Researcher: The target is a tetratricopeptide repeat-containing protein from Candidatus Chrysopegis kryptomonas: MPKEAVKIFEKIYETYPNTKEGMNSLFMLGFIHANELNDYKKAKIYYQKFIEKYPNSELATSAKFELENLGKEPEKIIQR

The starting design is an antibody Fv: VH: DVQLQESGPSLVKPSQTLSLTCSVTGDSLGKFEKSWIRKFPGNRLEYMGYVYKEDNTYYNPSLKSRISITRDTSKNQYYLDLNSVTTEDTATYYCANGTMYYWGQGTLVTVSA VL: DIVLTQSPATLSVTPGNSVSLSCRASQSLLRVLHWYQQKSHESPRLLIKAASKLASGIPSRFSGSGSGTDFTLSINSVETEDFGMYFCQQFYSAPRTFGGGTKLEIK

Backbone model:
């Protein structure tokens, strides 16, 4: 269902970009691509767009952090 | 393999500065954010702050101007300085990197007269 | 700051049974919530990120669910190695904050 969620969030962001719902939708596009679809190229694009569009939002710090840590998992420590 | 290890004094007197070192192996300081977190008696965790490339920092407002996080990339170490400590700063201090995927073992620091 | 309230504070369970741990947030986190495990005398380790994604190397008996303000960590068929503390942590808004923890102990 992540690909269906992407379509919904794209619609909300495109229709209502100047609302909290629109802002949240753009963040969720980056988040879903990174964490559910493992599409780090698209996740990077969405997070960069989020930071440019909403630099003073509560989520801006989280988006920057997600962008810098995309695809970096501690497998060796966990897999002992 | 990424490893982090805290070092520093286990006992600090009130009003002094608590200073800790995190030594990192298997990772570069310049590539990822490096964080400090502390765990108080009673299991409450508090995120303290980070240092990042070009010495960009973030500090939890609860610590105000008492905290400083710095790094030395030539030694692959980063540091916590917490000024003017009180007994309320007694906690186990952890260093961590990234999104806190890698944590050090923790070091208990007791603030007592 | 965003407050995370974990319940119960202590959960006693016989190995083999299943449990669920609750984390409630003072405002919507979307899904920007993570779960950590900390056993006695060990450092915390990441179990679940983004509300529901298992970290690499975590057994499939762990699962996470929820969004918004209500989140659940589930352990199906608890094993003796699972006893310890469990913390939720949010990074929706700075500063990052943690819940007060749930202690999972043998019944």
């Amino acid at each position: 269902m992540p690909k269906e969620a992407v379509k919904i969030f794209e619609k909300i962001y495109e229709t209502y970009p100047n609302t909290k719902e629109g802002m949240n939708s753009l963040f969720m596009l980056g988040f879903i691509h990174a964490n559910e679809l493992n599409d780090y190229k698209k996740a990077k694009i969405y997070y960069q767009k989020f930071i440019e569009k909403y630099p003073n939002s509560e989520l801006a710090t989280s988006a920057k952090f997600e962008l810098e840590n995309l695809g970096k998992e501690p497998e060796k420590i966990i897999q002992r | 393999d990424v490893q982090l290890q805290e070092s520093g004094p286990s006992l600090v007197k009130p009003s002094q500065t608590l200073s800790l070192t995190c030594s990192v192996t298997g990772d570069s300081l310049g590539k990822f954010e490096k964080s400090w977190i502390r765990k108080f008696p009673g299991n409450r965790l508090e995120y303290m702050g980070y240092v990042y490339k070009e010495d960009n920092t973030y500090y939890n407002p609860s610590l105000k101007s008492r905290i400083s996080i710095t790094r030395d990339t030539s030694k692959n170490q980063y540091y916590l300085d917490l000024n003017s400590v009180t007994t309320e700063d007694t906690a186990t201090y952890y260093c961590a990197n990234g999104t806190m995927y890698y944590w050090g073992q923790g070091t208990l620091v007791t603030v007592s007269a | 700051d965003i407050v995370l309230t974990q319940s119960p504070a202590t959960l006693s369970v016989t190995p083999g049974n299943s449990v669920s741990l609750s984390c409630r947030a003072s405002q919507s986190l979307l899904r920007v919530l993570h779960w950590y495990q900390q056993k006695s005398h060990e450092s915390p380790r990441l179990l679940i990120k983004a509300a529901s994604k298992l970290a690499s190397g975590i057994p499939s008996r762990f699962s996470g669910s929820g969004s918004g303000t209500d989140f659940t960590l589930s352990i199906n068929s608890v094993e003796t190695e699972d006893f310890g503390m469990y913390f939720c942590q949010q990074f929706y808004s700075a500063p990052r904050t943690f819940g007060g923890g749930t202690k999972l102990e043998i019944k």

How does it sit?

Modeller: Every structure and binding effect here comes from computation, with no experimental measurement behind it. Numbering is sequential along each chain; binder residues carry VH or VL, and all others are the target's. VL lies across a hydrophobic helical patch of Phe27, Met28, Phe31 and Leu59, with salt bridges to Glu36 and Glu73. VH reaches Glu68, Asn69 and the loop around Pro74. Both chains meet at Phe65.

Researcher: One candidate changes VH Glu33 to Ser and VL Ala55 to Ile. VH Glu33 rests against Phe65, while VL Ala55 has no lasting contact. True or false: predicted binding falls below that of the start.

Modeller: False; it is predicted to bind better, and becomes the running best. The pose shifts, VH Ser33 hydrogen-bonds to Asn69, and VH Tyr50 meets Phe65. VL Ile55 makes no lasting contact. Removing a carboxylate near an acidic surface may help, though neither mutation is isolated.

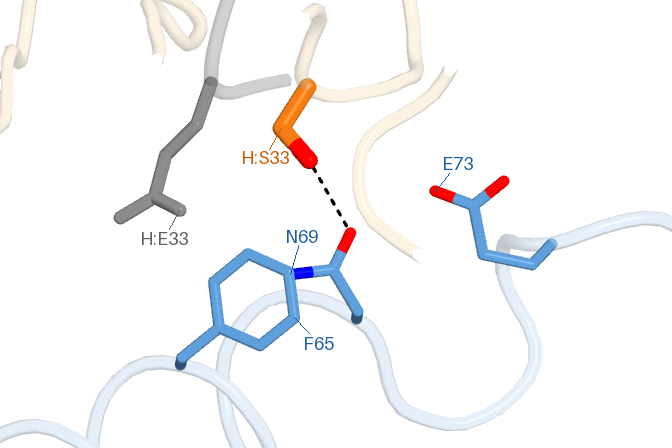
VH Glu33 to Ser near Phe65 and Asn69, with the old side chain gray, the new one orange and the target blue. Dashes in these pictures mark polar contacts in a single prediction; the description keeps to bonds found in a majority of the models.

Researcher: VH Gly98 grazes Phe65, and VH Thr99 grazes Phe65, Glu73 and Glu75. Does VH Gly98 to Asp with VH Thr99 to Gly raise, lower or preserve binding?

Modeller: It lowers predicted binding. Both replacements only brush Asn69, and VH Gly99 also Phe65. Adding negative charge and removing a side chain probably offers this acidic, partly aromatic surface little.

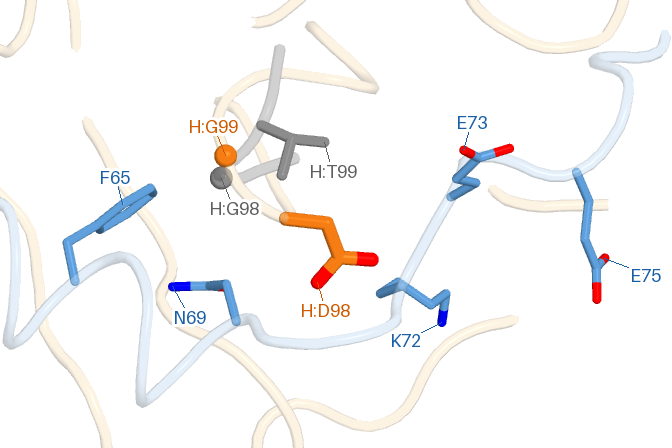
VH Gly98 to Asp and VH Thr99 to Gly, with Phe65, Asn69 and Glu73.

Researcher: VH Ser33 bonds to Asn69, and VL Leu30 touches Asn24 and Met28. Do VH Ser33 to Thr and VL Leu30 to Met reduce affinity?

Modeller: No, predicted affinity stays about level, so the running best stands. VH Thr33 keeps the bond and adds packing, and VL Met30 reaches Phe9. Contacts lost at Phe27 and Glu58 may offset those gains.

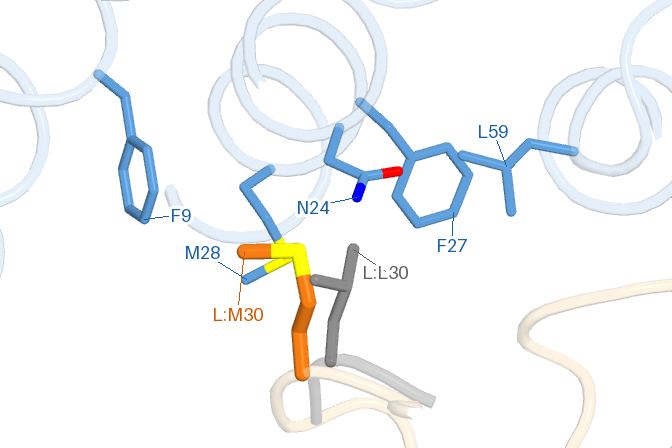
VL Leu30 to Met, with Phe9, Asn24 and Met28.

Researcher: VH Phe32 lies against Lys72 and Glu73. VL Phe91 covers Thr61, Ser62 and Phe65. Should VH Phe32 to Gln with VL Phe91 to Tyr enhance or reduce affinity?

Modeller: It is expected to reduce it. VH Gln32 bonds to the Lys72 backbone. VL Tyr91 bonds to Glu66 but gives up the old ring's packing, which may be worth more than the new bond.

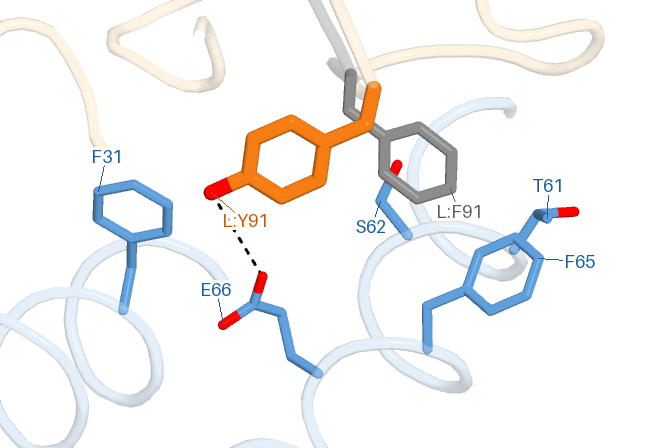
VL Phe91 to Tyr, with Thr61, Ser62, Phe65 and Glu66.

Researcher: VH Tyr102 sits on Pro74, and VL Ala50 on Phe31. Do VH Tyr102 to Ile and VL Ala50 to Trp make a stronger binder than the running best, or a weaker one?

Modeller: A far weaker one, by prediction. No reliable pose emerges, so there are no contacts to interpret. Tryptophan may not fit where alanine meets Phe31, or losing the ring on Pro74 may be costly.

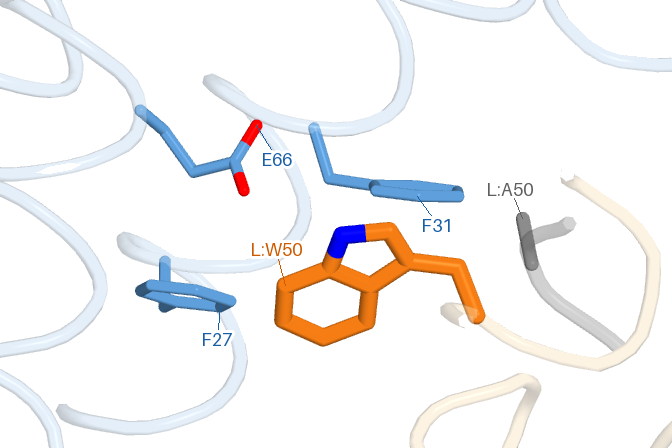
VL Ala50 to Trp, with Phe27, Phe31 and Glu66.

Researcher: Take VH Phe32 to Leu and VL Phe91 to Ser, again replacing the rings by Lys72 and Phe65. True or false: this binds less well than the running best.

Modeller: True, as modelled. VH Leu32 touches Asn69 and Lys72. VL Ser91 retains only the backbone bond to Ser62. As with tyrosine, the packing on Thr61, Ser62 and Phe65 disappears, a plausible shared cause.

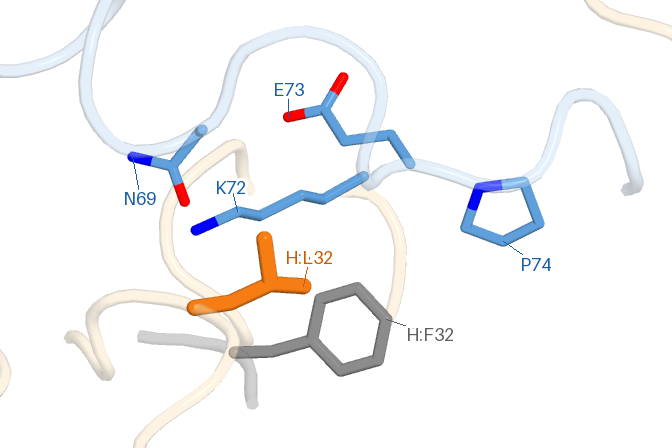
VH Phe32 to Leu, with Asn69, Lys72 and Glu73.

Researcher: VH Ser33 bonds to Asn69, while VH Asn97 has no regular partner on the target. Does VH Ser33 to Gly with VH Asn97 to Tyr raise, lower or preserve binding?

Modeller: It roughly preserves predicted binding, and isn't carried forward. The pose shifts, and VH Gly33 bonds to Asn69 through its backbone, perhaps standing in for the hydroxyl. VH Tyr97 finds no partner either.

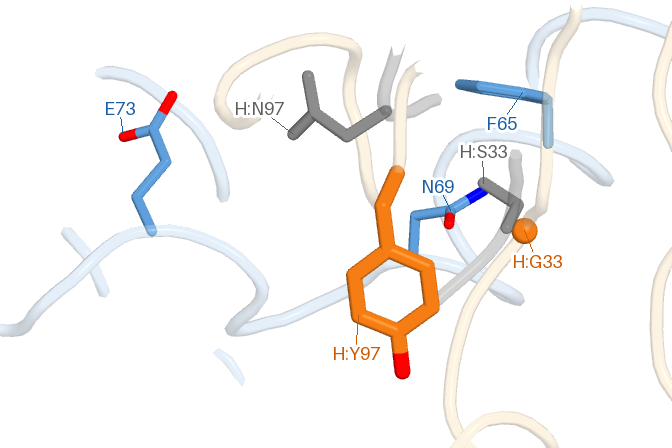
VH Ser33 to Gly and VH Asn97 to Tyr, with Phe65 and Asn69.

Researcher: VH Gly98 skims Phe65, and VL Ala94 touches Thr61. Do VH Gly98 to Lys and VL Ala94 to Pro reduce affinity?

Modeller: Yes, predicted affinity drops. VH Lys98 touches Phe65 and Asn69 and forms a salt bridge with Glu68, and VL Pro94 stays on Thr61. But the pose moves, and VL loses contacts with Phe27 and Glu58. Both charges at VH 98 accompany losses, so room may matter more than charge there.

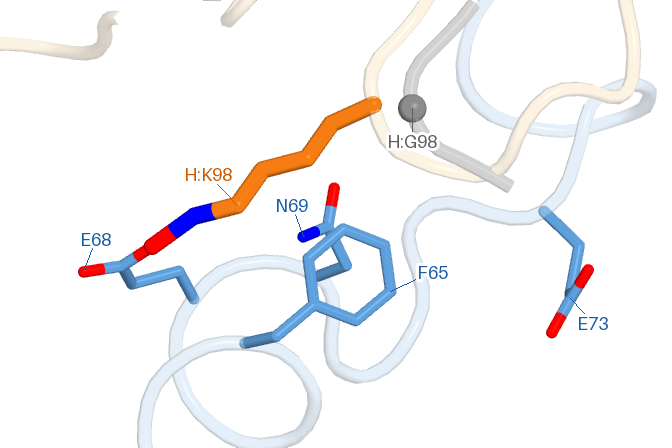
VH Gly98 to Lys, with Phe65, Glu68 and Asn69.

Researcher: VH Asn56 hydrogen-bonds to Glu68, and VL Phe91 covers Thr61, Ser62 and Phe65. Is VH Asn56 to Asp with VL Phe91 to Tyr expected to be enhancing or reducing?

Modeller: Reducing, in the prediction. The pose shifts and VH Asp56 loses Glu68, consistent with repulsion between two acids. VL Tyr91 again trades its packing for Glu66. Either could be responsible.

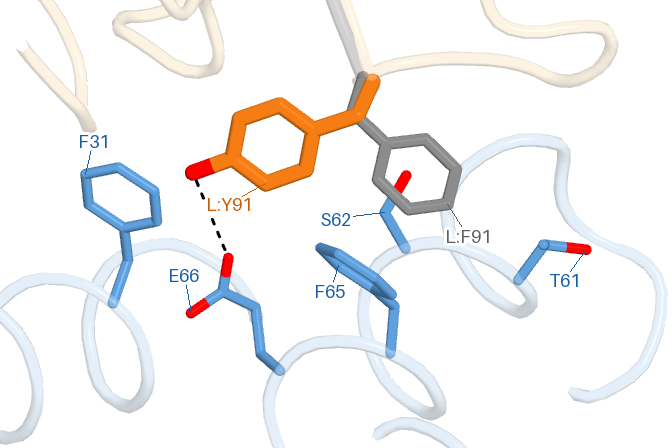
VL Phe91 to Tyr beside Ser62, Phe65 and Glu66.

Researcher: Consider VH Phe32 to Gln, VL Lys53 to Val and VL Tyr92 to Phe. VH Phe32 touches Lys72 and Glu73, and VL Lys53 brushes Asn35 and Glu36. VL Tyr92 bonds to Asn24 and Glu58 and lies against Glu58 and Leu59. Stronger or weaker?

Modeller: Predicted stronger, so all three enter the running best. VL Phe92 sits on Leu59, with a backbone bond to Ser62. VH Gln32 bonds to the Lys72 backbone, VH Ser33 gains a backbone bond to Asn69, and VL Val53 remains marginal. A plain ring may suit Leu59, though credit can't be divided. The glutamine's presence here also points to VL Tyr91 in their earlier pairing.

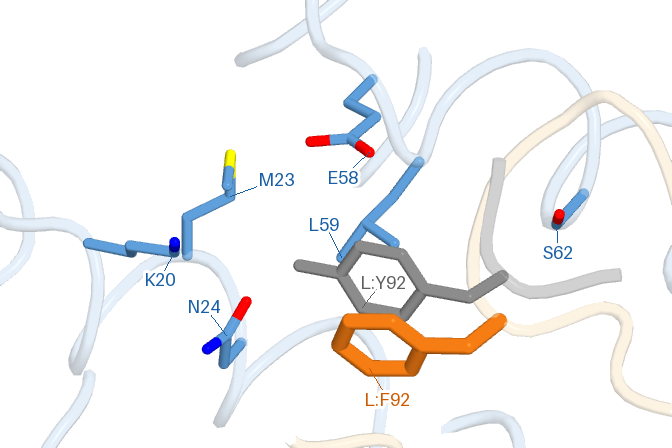
VL Tyr92 to Phe, with Asn24, Glu58, Leu59 and Ser62.

Researcher: VH Tyr52 lies on Glu68 and bonds to its backbone and to Lys72. VH Thr99 just reaches Phe65, Asn69 and Glu73. True or false: VH Tyr52 to His with VH Thr99 to Leu binds less well.

Modeller: False; predicted binding improves, and both join the running best. VH Leu99 settles against Phe65 and Asn69. VH His52 stays on Glu68 without the old hydrogen bonds, and VH Gln32 loses its bond too. Better hydrophobic cover of Phe65 may outweigh those losses, although the leucine isn't tested alone.

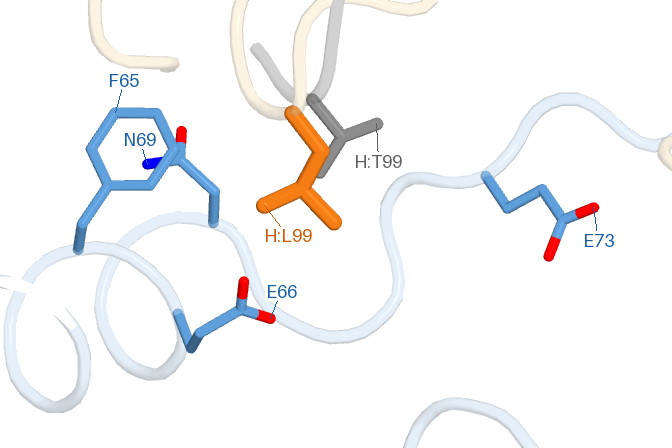
VH Thr99 to Leu, with Phe65, Asn69 and Glu73.

Researcher: VH Ser33 bonds to Asn69, VL Lys49 touches Asn35 and pairs with Glu73, and VL Ser56 bonds to the Glu75 backbone. Do VH Ser33 to Asp, VL Lys49 to Ser and VL Ser56 to Tyr raise, lower or preserve binding?

Modeller: They lower predicted binding sharply, leaving no dependable pose. Adding an acid and removing a lysine both plausibly work against this glutamate-rich surface, but the tyrosine could contribute too.

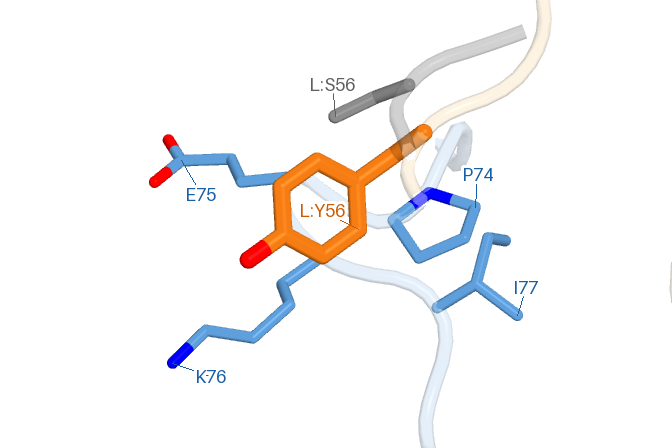
VL Ser56 to Tyr, overlaid on the earlier pose, with Pro74, Glu75 and Lys76.

Researcher: VL Leu30 touches Met28, and VL Val32 touches Phe31. Do VL Leu30 to Ile and VL Val32 to Trp reduce affinity?

Modeller: Yes, modelled affinity falls. VL Ile30 moves to Asn24, while VL Trp32 bonds to Asn24 and contacts Phe27, Met28 and Leu59. The pose shifts, however, and VH Ser33 loses Asn69. The bulky ring may gain local contacts by displacing VH.

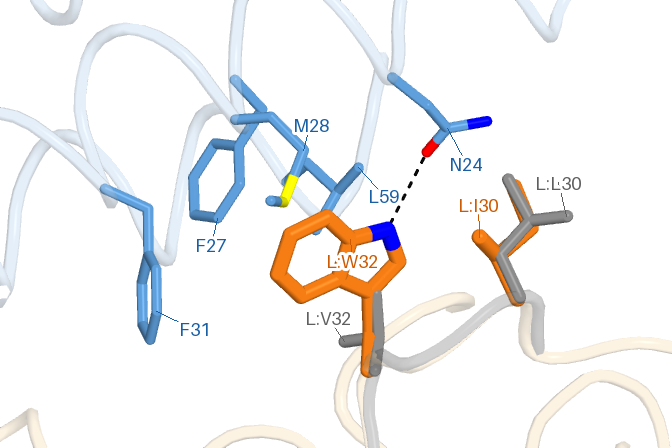
VL Leu30 to Ile and VL Val32 to Trp, with the old binder overlaid on the new pose, near Asn24, Phe27 and Met28.

Researcher: VL Arg31 forms a salt bridge with Glu36, and VL Phe91 still covers Thr61, Ser62 and Phe65. Would VL Arg31 to Lys with VL Phe91 to Tyr enhance or reduce affinity?

Modeller: It is expected to reduce it. VL Lys31 keeps the bridge and touches Met28. VL Tyr91 once more exchanges its packing for Glu66, and VH Asn56 loses Glu68. That recurring exchange makes tyrosine the likelier cause.

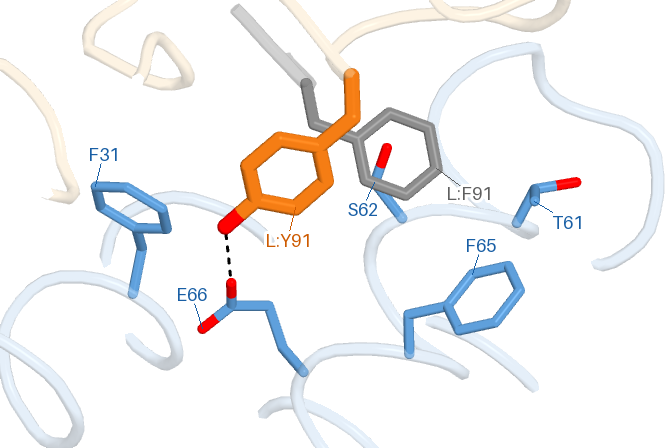
VL Phe91 to Tyr among Thr61, Phe65 and Glu66.

Researcher: VH Lys31 has no stable contact, VL Arg31 pairs with Glu36, and VL Arg96 lies on Phe65. Do VH Lys31 to Ser, VL Arg31 to Lys and VL Arg96 to Phe give a stronger or weaker binder?

Modeller: Neither; predicted binding is about equivalent, and the running best stays. VH Ser31 skims Glu68 and Lys72, and VL Lys31 holds the bridge. VL Phe96 takes over Thr61 and Ser62 from VL Phe91, apparently redistributing packing without a net gain.

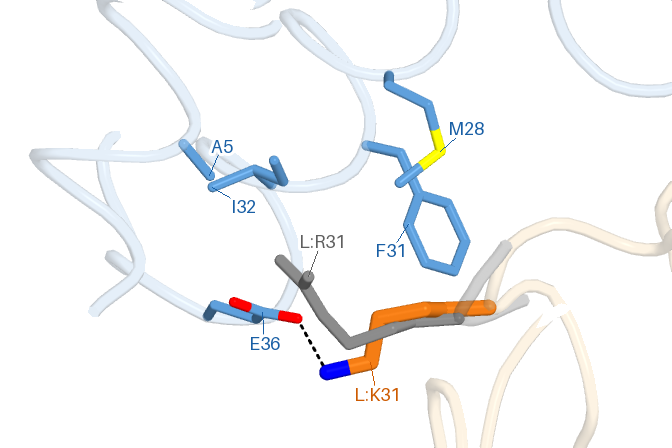
VL Arg31 to Lys, with Met28, Phe31 and Glu36.

Researcher: VL Val32 rests on Phe31, and VL Ala94 on Thr61. True or false: VL Val32 to Leu with VL Ala94 to Leu binds less well.

Modeller: True; predicted binding is much weaker. Both leucines keep those partners, and VL Leu32 adds Phe27. Yet the pose shifts, parting VH Ser33 from Asn69 and VH His52 from Glu68, just as with VL Trp32. Extra bulk probably disturbs how the two chains sit on the target.

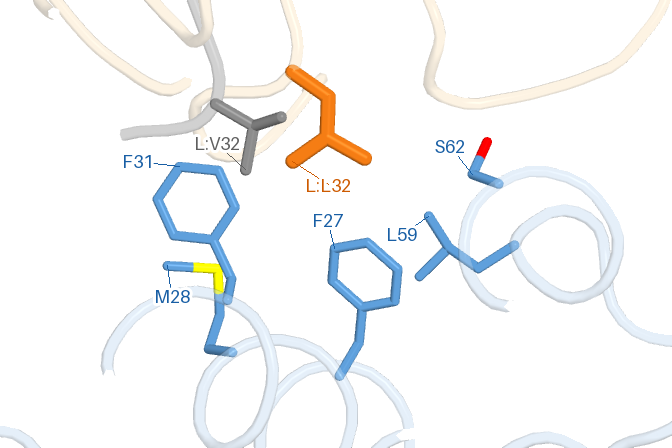
VL Val32 to Leu, with Phe27, Met28 and Phe31.

Researcher: VH Lys31 still lacks a partner, and VL Arg31 pairs with Glu36. Do VH Lys31 to Ser and VL Arg31 to Lys by themselves raise, lower or preserve binding?

Modeller: They roughly preserve predicted binding and aren't adopted. VH Ser31 grazes Glu68, while VL Lys31 keeps the bridge and touches Met28. Either positive side chain seems to satisfy Glu36, which strengthens the case against VL Tyr91.

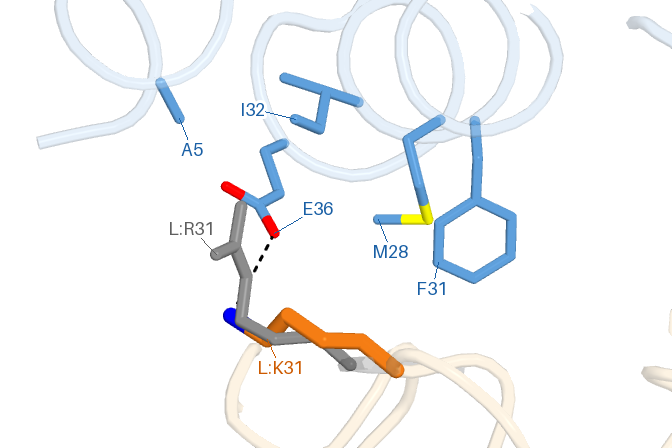
VL Arg31 to Lys beside Met28, Ile32 and Glu36.

Researcher: Which design is best overall?

Modeller: The one carrying VH Phe32 to Gln, Glu33 to Ser, Tyr52 to His and Thr99 to Leu, with VL Lys53 to Val, Ala55 to Ile and Tyr92 to Phe. It is predicted to bind far better than the start, with moderate confidence in the interface: VH: DVQLQESGPSLVKPSQTLSLTCSVTGDSLGKQSKSWIRKFPGNRLEYMGYVHKEDNTYYNPSLKSRISITRDTSKNQYYLDLNSVTTEDTATYYCANGLMYYWGQGTLVTVSA VL: DIVLTQSPATLSVTPGNSVSLSCRASQSLLRVLHWYQQKSHESPRLLIKAASVLISGIPSRFSGSGSGTDFTLSINSVETEDFGMYFCQQFFSAPRTFGGGTKLEIK

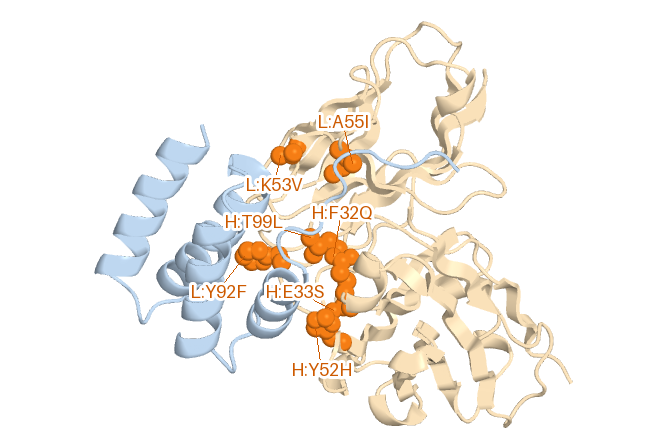
The final complex, target pale blue and binder pale orange, with side chains that differ from the start as orange spheres.

Researcher: What does this target want from a binder?

Modeller: The predictions favor hydrophobic cover along its helices: VL Phe91 and VH Leu99 on Phe65, and VL Phe92 on Phe27 and Leu59. Compact side chains suit VL 32 and VL 50 against Phe31, and VL 94 against Thr61. Around that core, they favor a small neutral residue at VH 33 bonding to Asn69, a hydrogen-bond donor at VH 56 for Glu68, positive charges at VL 31 and VL 49 for Glu36 and Glu73, and VH tyrosines over Pro74.

Since the mutations come in groups, these preferences are inferences. The predictions argue against acids at VH 33, 56 and 98, tyrosine or serine at VL 91, and added bulk that wins nearby contacts while pulling VH away from Glu68 and Asn69.